# Substitutions in a minibinder against a DUF4176 domain-containing protein

Target, a DUF4176 domain-containing protein from Coriobacteriaceae: MIECPEFLPLGSVVRLRGSQKTMMVIGRALVMTKDDGSKEYYDYSFCLYPEGLIGDAVVYSNHDCIDEVLFEGYRNDDDAKALAEIAEILPKVTVPRANPQPNEEW

Starting minibinder: MELEVAARLPGGAIIRFRLRARAPDEETRRRVERILDRFPDDRDFDYRIYANEDGRRRLVVFERRRQ

All structures here were modeled, and every effect on binding is a prediction drawn from them, not a measurement.

## Asp46→Ile/Ala51→Leu

In the binder's third strand, Asp46 grazed target Trp106, while Ala51 made no lasting contact. The predicted effect of these substitutions was to reduce binding sharply. Ile46 only brushed target Asn103, Leu51 found no partner, and binder Arg48 lost its hold on target Trp106. The added hydrophobic bulk apparently offered little in exchange, and the starting design remained the incumbent.

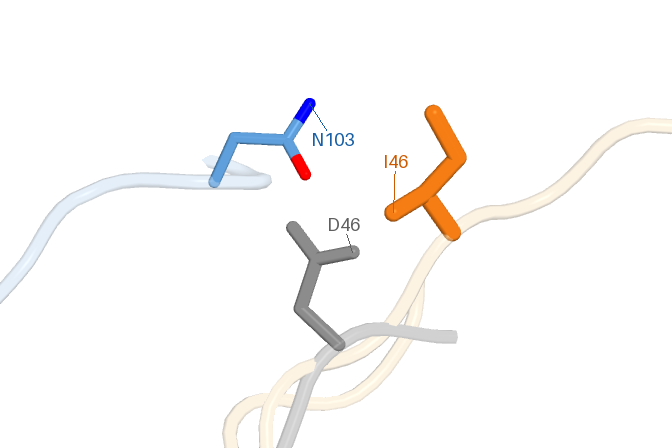
Asp46→Ile near target Asn103, with the old binder laid onto the new pose, the old side chain gray, the new one orange and the target blue. Throughout, dashed lines are the polar contacts of just the one model drawn; the text counts only contacts that most of the models share.

## Phe17→Gln/Asp46→Asn

Phe17, in the binder's second strand, rested against target Ala57, and Asp46 lay at the edge of target Trp106. The modeled interaction with this candidate suffered badly. It could not be placed reliably on the target. Trading a nonpolar ring for an amide may have weakened the packing, although the charge lost at position 46 could also have mattered.

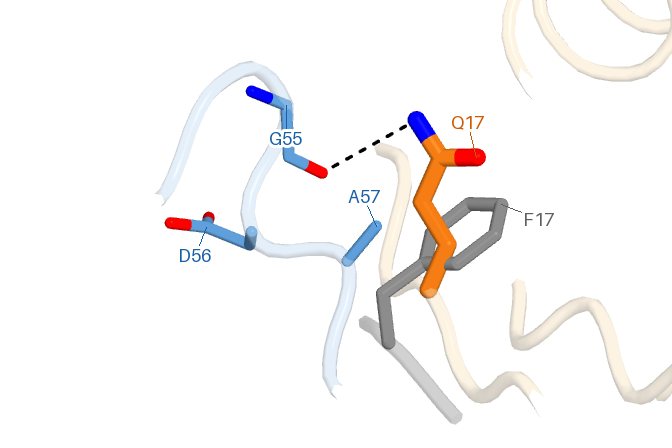
Phe17→Gln with target Gly55, Asp56 and Ala57.

## Ile14→Lys/Arg48→Tyr

Binder Ile14 paired its backbone with target Tyr60 and leaned on target Trp106. Binder Arg48 contacted the same tryptophan and formed a salt bridge with target Asp35. These substitutions yielded a much looser predicted binder, with no dependable pose. Tyrosine could not supply the salt bridge, and lysine brought charge to a hydrophobic contact, so either might have been responsible.

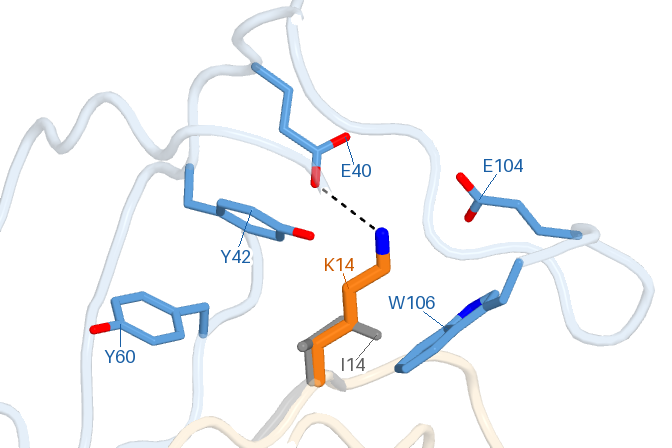
Ile14→Lys with target Tyr42, Tyr60 and Trp106 among the residues drawn.

## Gly11→Asn/Arg48→Lys

Gly11, in a binder loop, skimmed target Arg17 and Gly18, while Arg48 linked target Asp35 and Trp106. Relative to the incumbent, the predicted outcome was a gain. Asn11 hydrogen-bonded to the backbone of target Arg17. Lys48 kept the salt bridge and the packing, though not the hydrogen bond to the tryptophan's backbone. Binder Arg18 and Phe17 also engaged target Asp56, while binder Ile14 left target Trp106. Adding polar contacts while conserving the charge plausibly helped, and both substitutions passed into the new incumbent.

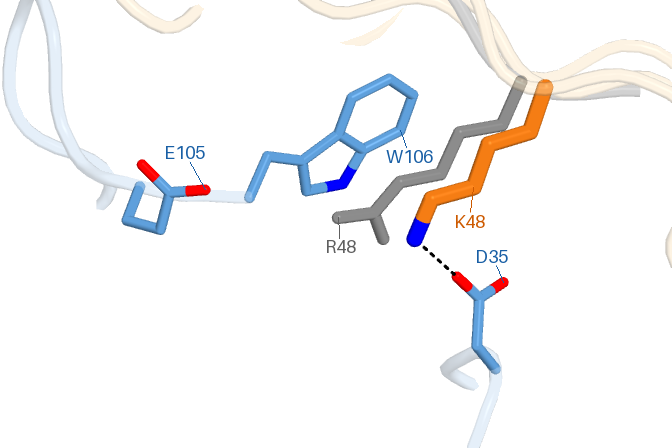
Arg48→Lys with target Asp35, Glu105 and Trp106.

## Ile15→Gln/Arg16→Ile

In the binder's second strand, Ile15 lightly touched target Ala57 through Val59. Arg16 paired its backbone with target Val58, lay against target Met32 and Tyr60, and hydrogen-bonded to the backbone of target Thr33. This candidate likely ranked far below the incumbent as a binder. Its placement was uncertain. Isoleucine lacked arginine's reach and polar tip, and glutamine may have suited the nonpolar neighbors poorly.

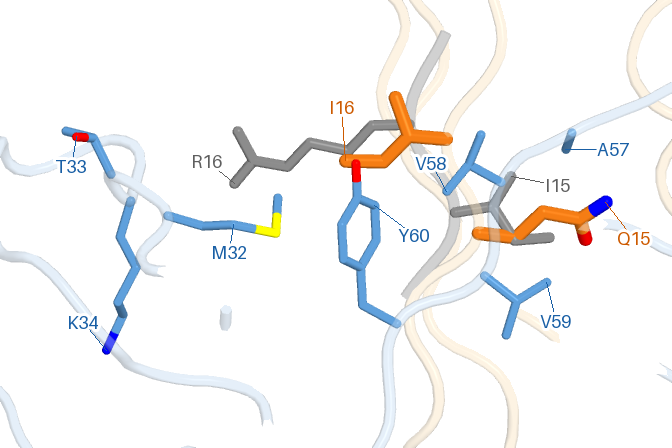
Ile15→Gln/Arg16→Ile with target Met32, Thr33, Ala57, Val58, Val59 and Tyr60.

## Arg38→Lys/Tyr47→Phe

Arg38, on the binder's helix, formed a salt bridge with target Glu51, covered target Ile54 and made a backbone hydrogen bond to target Lys21. Binder Tyr47 just reached target Trp106. In the model, these substitutions cut binding substantially. Phe47 remained marginal, while Lys38 lay against target Leu48 without any of the arginine's contacts. Positive charge alone seemed insufficient at position 38.

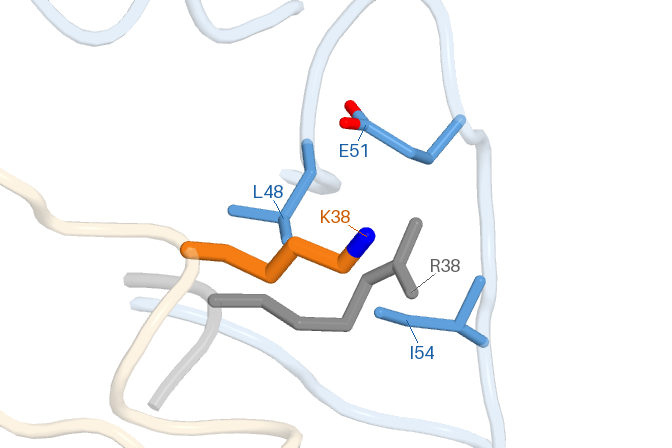
Arg38→Lys with target Leu48, Glu51 and Ile54.

## Arg16→Ala/Arg18→Met

Binder Arg16 spanned target Met32, Thr33, Val58 and Tyr60, and binder Arg18 held target Asp56 by a salt bridge and a backbone hydrogen bond. The predicted interaction suffered severely, and no trustworthy arrangement of the complex emerged. Alanine removed most of one side chain and methionine neutralized the other, probably weakening the strand's attachment.

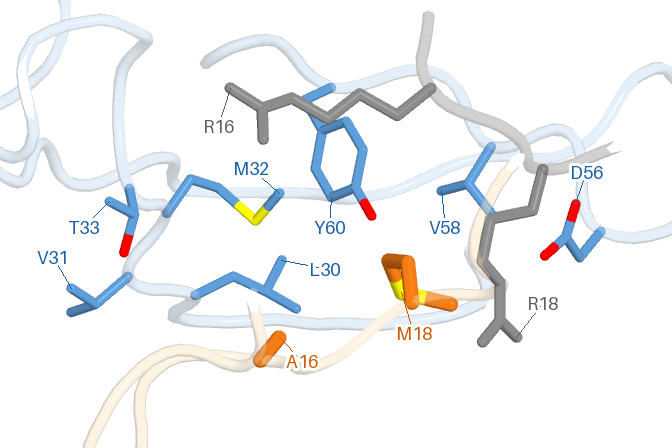
Arg16→Ala/Arg18→Met laid onto the earlier pose, with target Met32, Thr33, Asp56, Val58 and Tyr60.

## Phe17→Met/Arg38→His

Binder Phe17 lay against target Asp56 and Ala57, and binder Arg38 engaged target Lys21, Glu51 and Ile54. The substitutions produced a far weaker computed binder. Met17 retained only target Ala57. His38 still touched target Ile54 but hydrogen-bonded to target Glu51 in place of the salt bridge. Binder Phe39 shifted from target Ala57 and Val59 toward target Lys21 and Met23, suggesting that the helix had settled less favorably.

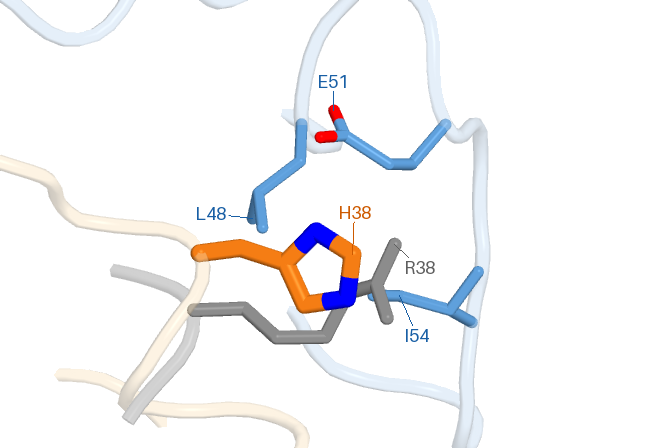
Arg38→His with target Leu48, Glu51 and Ile54.

## Ile14→Met/Ile15→Val

Binder Ile14 now made only its backbone pairing with target Tyr60, and Ile15 grazed target Ala57 through Val59. Against the incumbent, the computed result was a gain. Met14 preserved the pairing and restored packing against target Trp106, while Val15 touched the target as lightly as its predecessor. Methionine's long, flexible chain may have reached the ring more easily, but a contribution from valine could not be excluded. Both substitutions were carried forward.

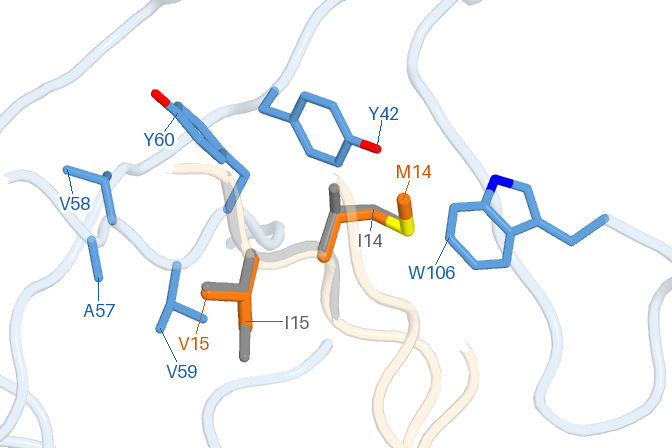
Ile14→Met/Ile15→Val with target Ala57, Val58, Val59, Tyr60 and Trp106.

## Ala6→Gln/Phe39→Met

Ala6, in the binder's first strand, sat against target Trp106. Phe39, on its helix, covered target Leu48, Ala57 and Val59. With these substitutions, the binder was expected to rank far below the incumbent. Gln6 still met the tryptophan, but Met39 kept only target Leu48, and binder Arg16 lost target Thr33 and Tyr60. A broad ring probably filled this hydrophobic patch better than a slender chain.

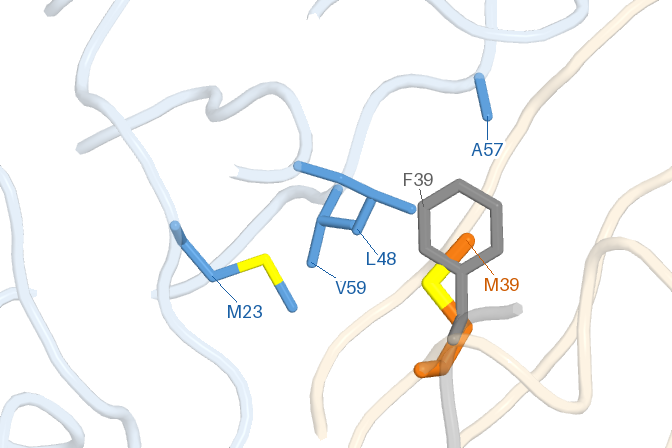
Phe39→Met with target Met23, Leu48, Ala57 and Val59.

## Ala13→Glu/Arg57→Phe

Binder Ala13 lay close to target Leu16 and Val59 through Ser61. Arg57, in the binder's fourth strand, formed a salt bridge with target Asp35. The substitutions greatly reduced predicted binding and left the pose unresolved. Glutamate may have crowded a largely nonpolar site, and phenylalanine could not complement the aspartate's charge.

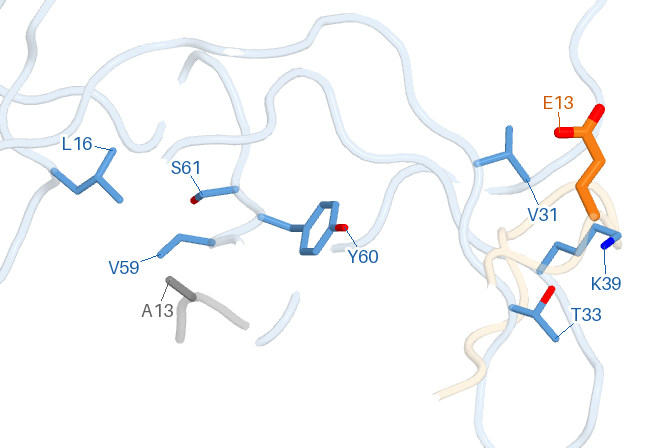
Ala13→Glu laid onto the earlier pose, with target Leu16, Val59, Tyr60 and Ser61.

## Arg16→Tyr/Tyr47→His

Binder Arg16 reached from target Val58 and Tyr60 across to target Met32 and Thr33, whereas binder Tyr47 only skirted target Trp106. The modeled interaction deteriorated greatly. Tyr16 kept target Val58 and Tyr60 but lost the other partners, and His47 had no stable contact. The rigid ring apparently could not reproduce arginine's span.

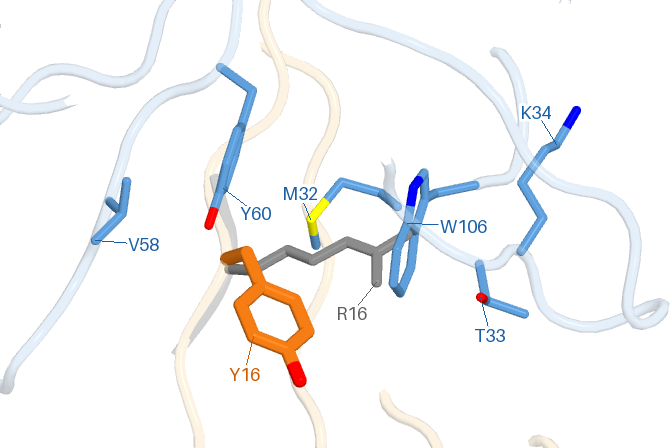
Arg16→Tyr with target Met32, Thr33, Val58 and Tyr60.

## Met14→Ile/Arg16→Lys

Binder Met14 contacted target Tyr60 and Trp106, beside Arg16 with its links to target Met32, Thr33, Val58 and Tyr60. This pair gave a much looser predicted binder. Yet Ile14 and Lys16 retained all those contacts, and Lys16 added target Trp106. Elsewhere, binder Arg18 lost its salt bridge to target Asp56, and binder Asp46 left target Trp106. The local contacts did not explain so large a decline.

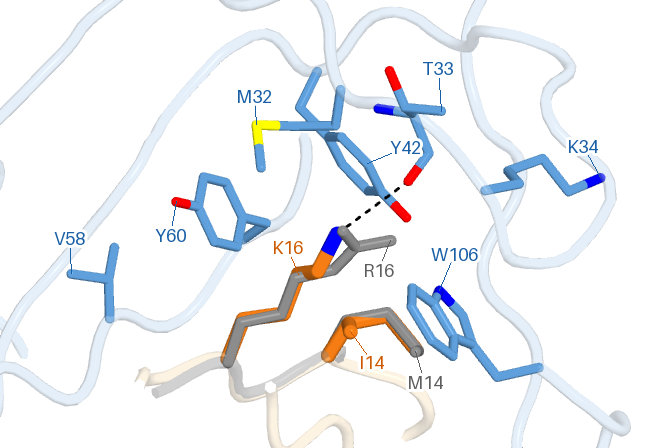
Met14→Ile/Arg16→Lys with target Met32, Thr33, Val58, Tyr60 and Trp106.

## Tyr47→Val/Arg57→Lys

Binder Tyr47 bordered target Trp106, and binder Arg57 paired with target Asp35. Compared with the incumbent, the predicted outcome was a heavy loss. Val47 remained peripheral, and Lys57 made no persistent contact despite its charge. Arginine's longer reach may have been needed there, although removing the tyrosine could also have unsettled the binder's sheet.

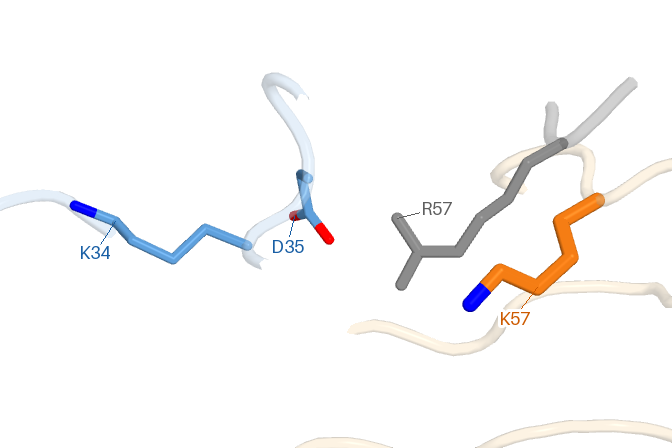
Arg57→Lys with target Lys34 and Asp35.

## Asp46→Glu/Lys48→Pro

Binder Asp46 and Lys48 both rested against target Trp106, and Lys48 also formed a salt bridge with target Asp35. This candidate likely fell far below the incumbent as a binder, and no convincing pose was found. Proline removed the charge and, lacking a backbone NH, may have disrupted the third strand. The effect of the longer acid could not be separated.

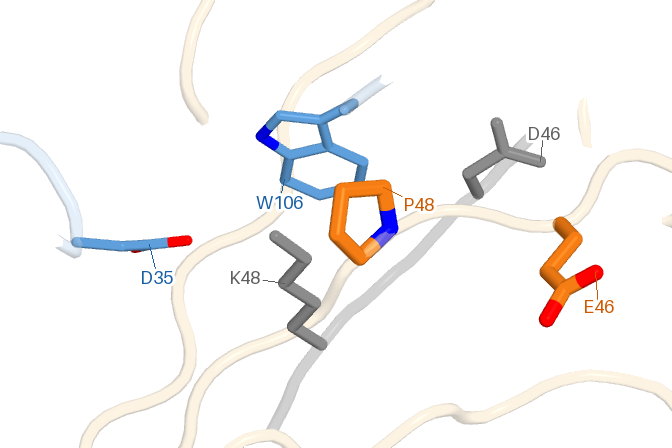
Asp46→Glu/Lys48→Pro laid onto the earlier pose, with target Asp35 and Trp106.

## Ala7→Phe/Lys48→Val

Binder Ala7 made glancing contact with target Trp106, while binder Lys48 joined that residue to target Asp35. The computed effect was a steep drop in binding. Neither Phe7 nor Val48 held a steady contact. Valine generally suits strands, so the result pointed to a need for length and charge at position 48, though the bulky phenylalanine may have shared the blame.

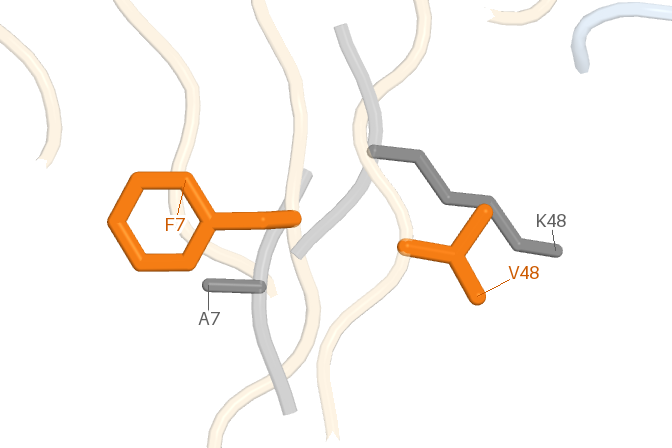
Ala7→Phe/Lys48→Val, with the old binder laid onto the new pose and no target residue near enough to draw.

## Ile35→Leu/Asp46→Arg

Ile35, on the binder's helix, brushed target Ile54 and Ala57, and binder Asp46 lay against target Trp106. The predicted interaction suffered heavily. Leu35 lost touch with the target, while Arg46 exchanged the tryptophan for a salt bridge with target Glu105. Binder Asn11, Arg16 and Phe17 each lost a contact, so the new ion pair apparently failed to offset a wider disturbance.

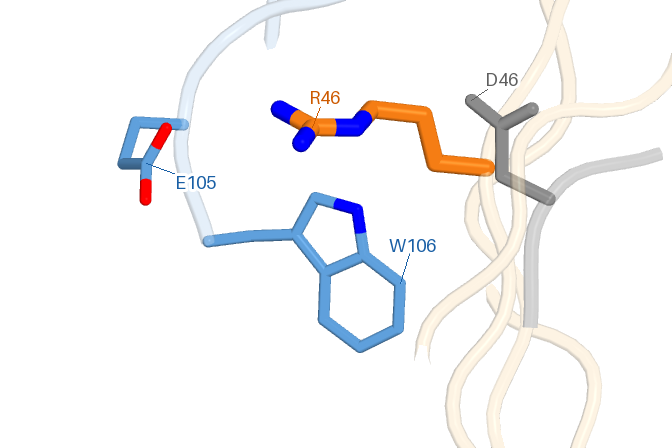
Asp46→Arg with target Glu105 and Trp106.

## The final design

The best design carried Gly11→Asn/Ile14→Met/Ile15→Val/Arg48→Lys. It was predicted to bind far better than the starting design, with a confidently modeled interface.

Final sequence: MELEVAARLPNGAMVRFRLRARAPDEETRRRVERILDRFPDDRDFDYKIYANEDGRRRLVVFERRRQ

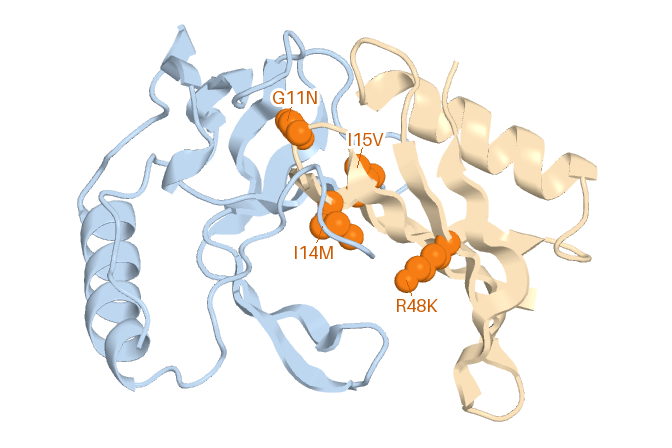
The final complex, with the target pale blue, the binder pale orange and the side chains that differ from the start as orange spheres.

## What the target wants from a binder

The predictions favored a binder strand paired with the target's backbone at Val58 and Tyr60, through binder positions 16 and 14. Along that strand they favored methionine at 14, valine at 15, arginine at 16, phenylalanine at 17, and arginine at 18 facing target Asp56. In the preceding loop, binder Asn11 supplied a hydrogen bond to the backbone of target Arg17.

Target Trp106 gathered binder Ala6, Arg8, Met14, Asp46 and Lys48 around it. Target Asp35 was best served by long, positive side chains, lysine at binder position 48 and arginine at 57, with a hydrogen bond from binder Tyr50. On the helix, the models preferred arginine at 38 for target Glu51 and an aromatic ring at 39 for target Leu48, Ala57 and Val59. Just beyond it, binder Asp41 held target Ser19 and Gln20.

The predictions disfavored removing these charges, replacing the phenylalanines, or putting charged or polar side chains at binder positions 13 to 15. Lysine was not a general substitute for arginine: it accompanied a predicted gain at 48 but losses at 16, 38 and 57. Every candidate altered at binder position 46 or 47 also fared poorly, despite the modest contacts there. Because all substitutions came in pairs, these preferences remain inferences about the individual positions.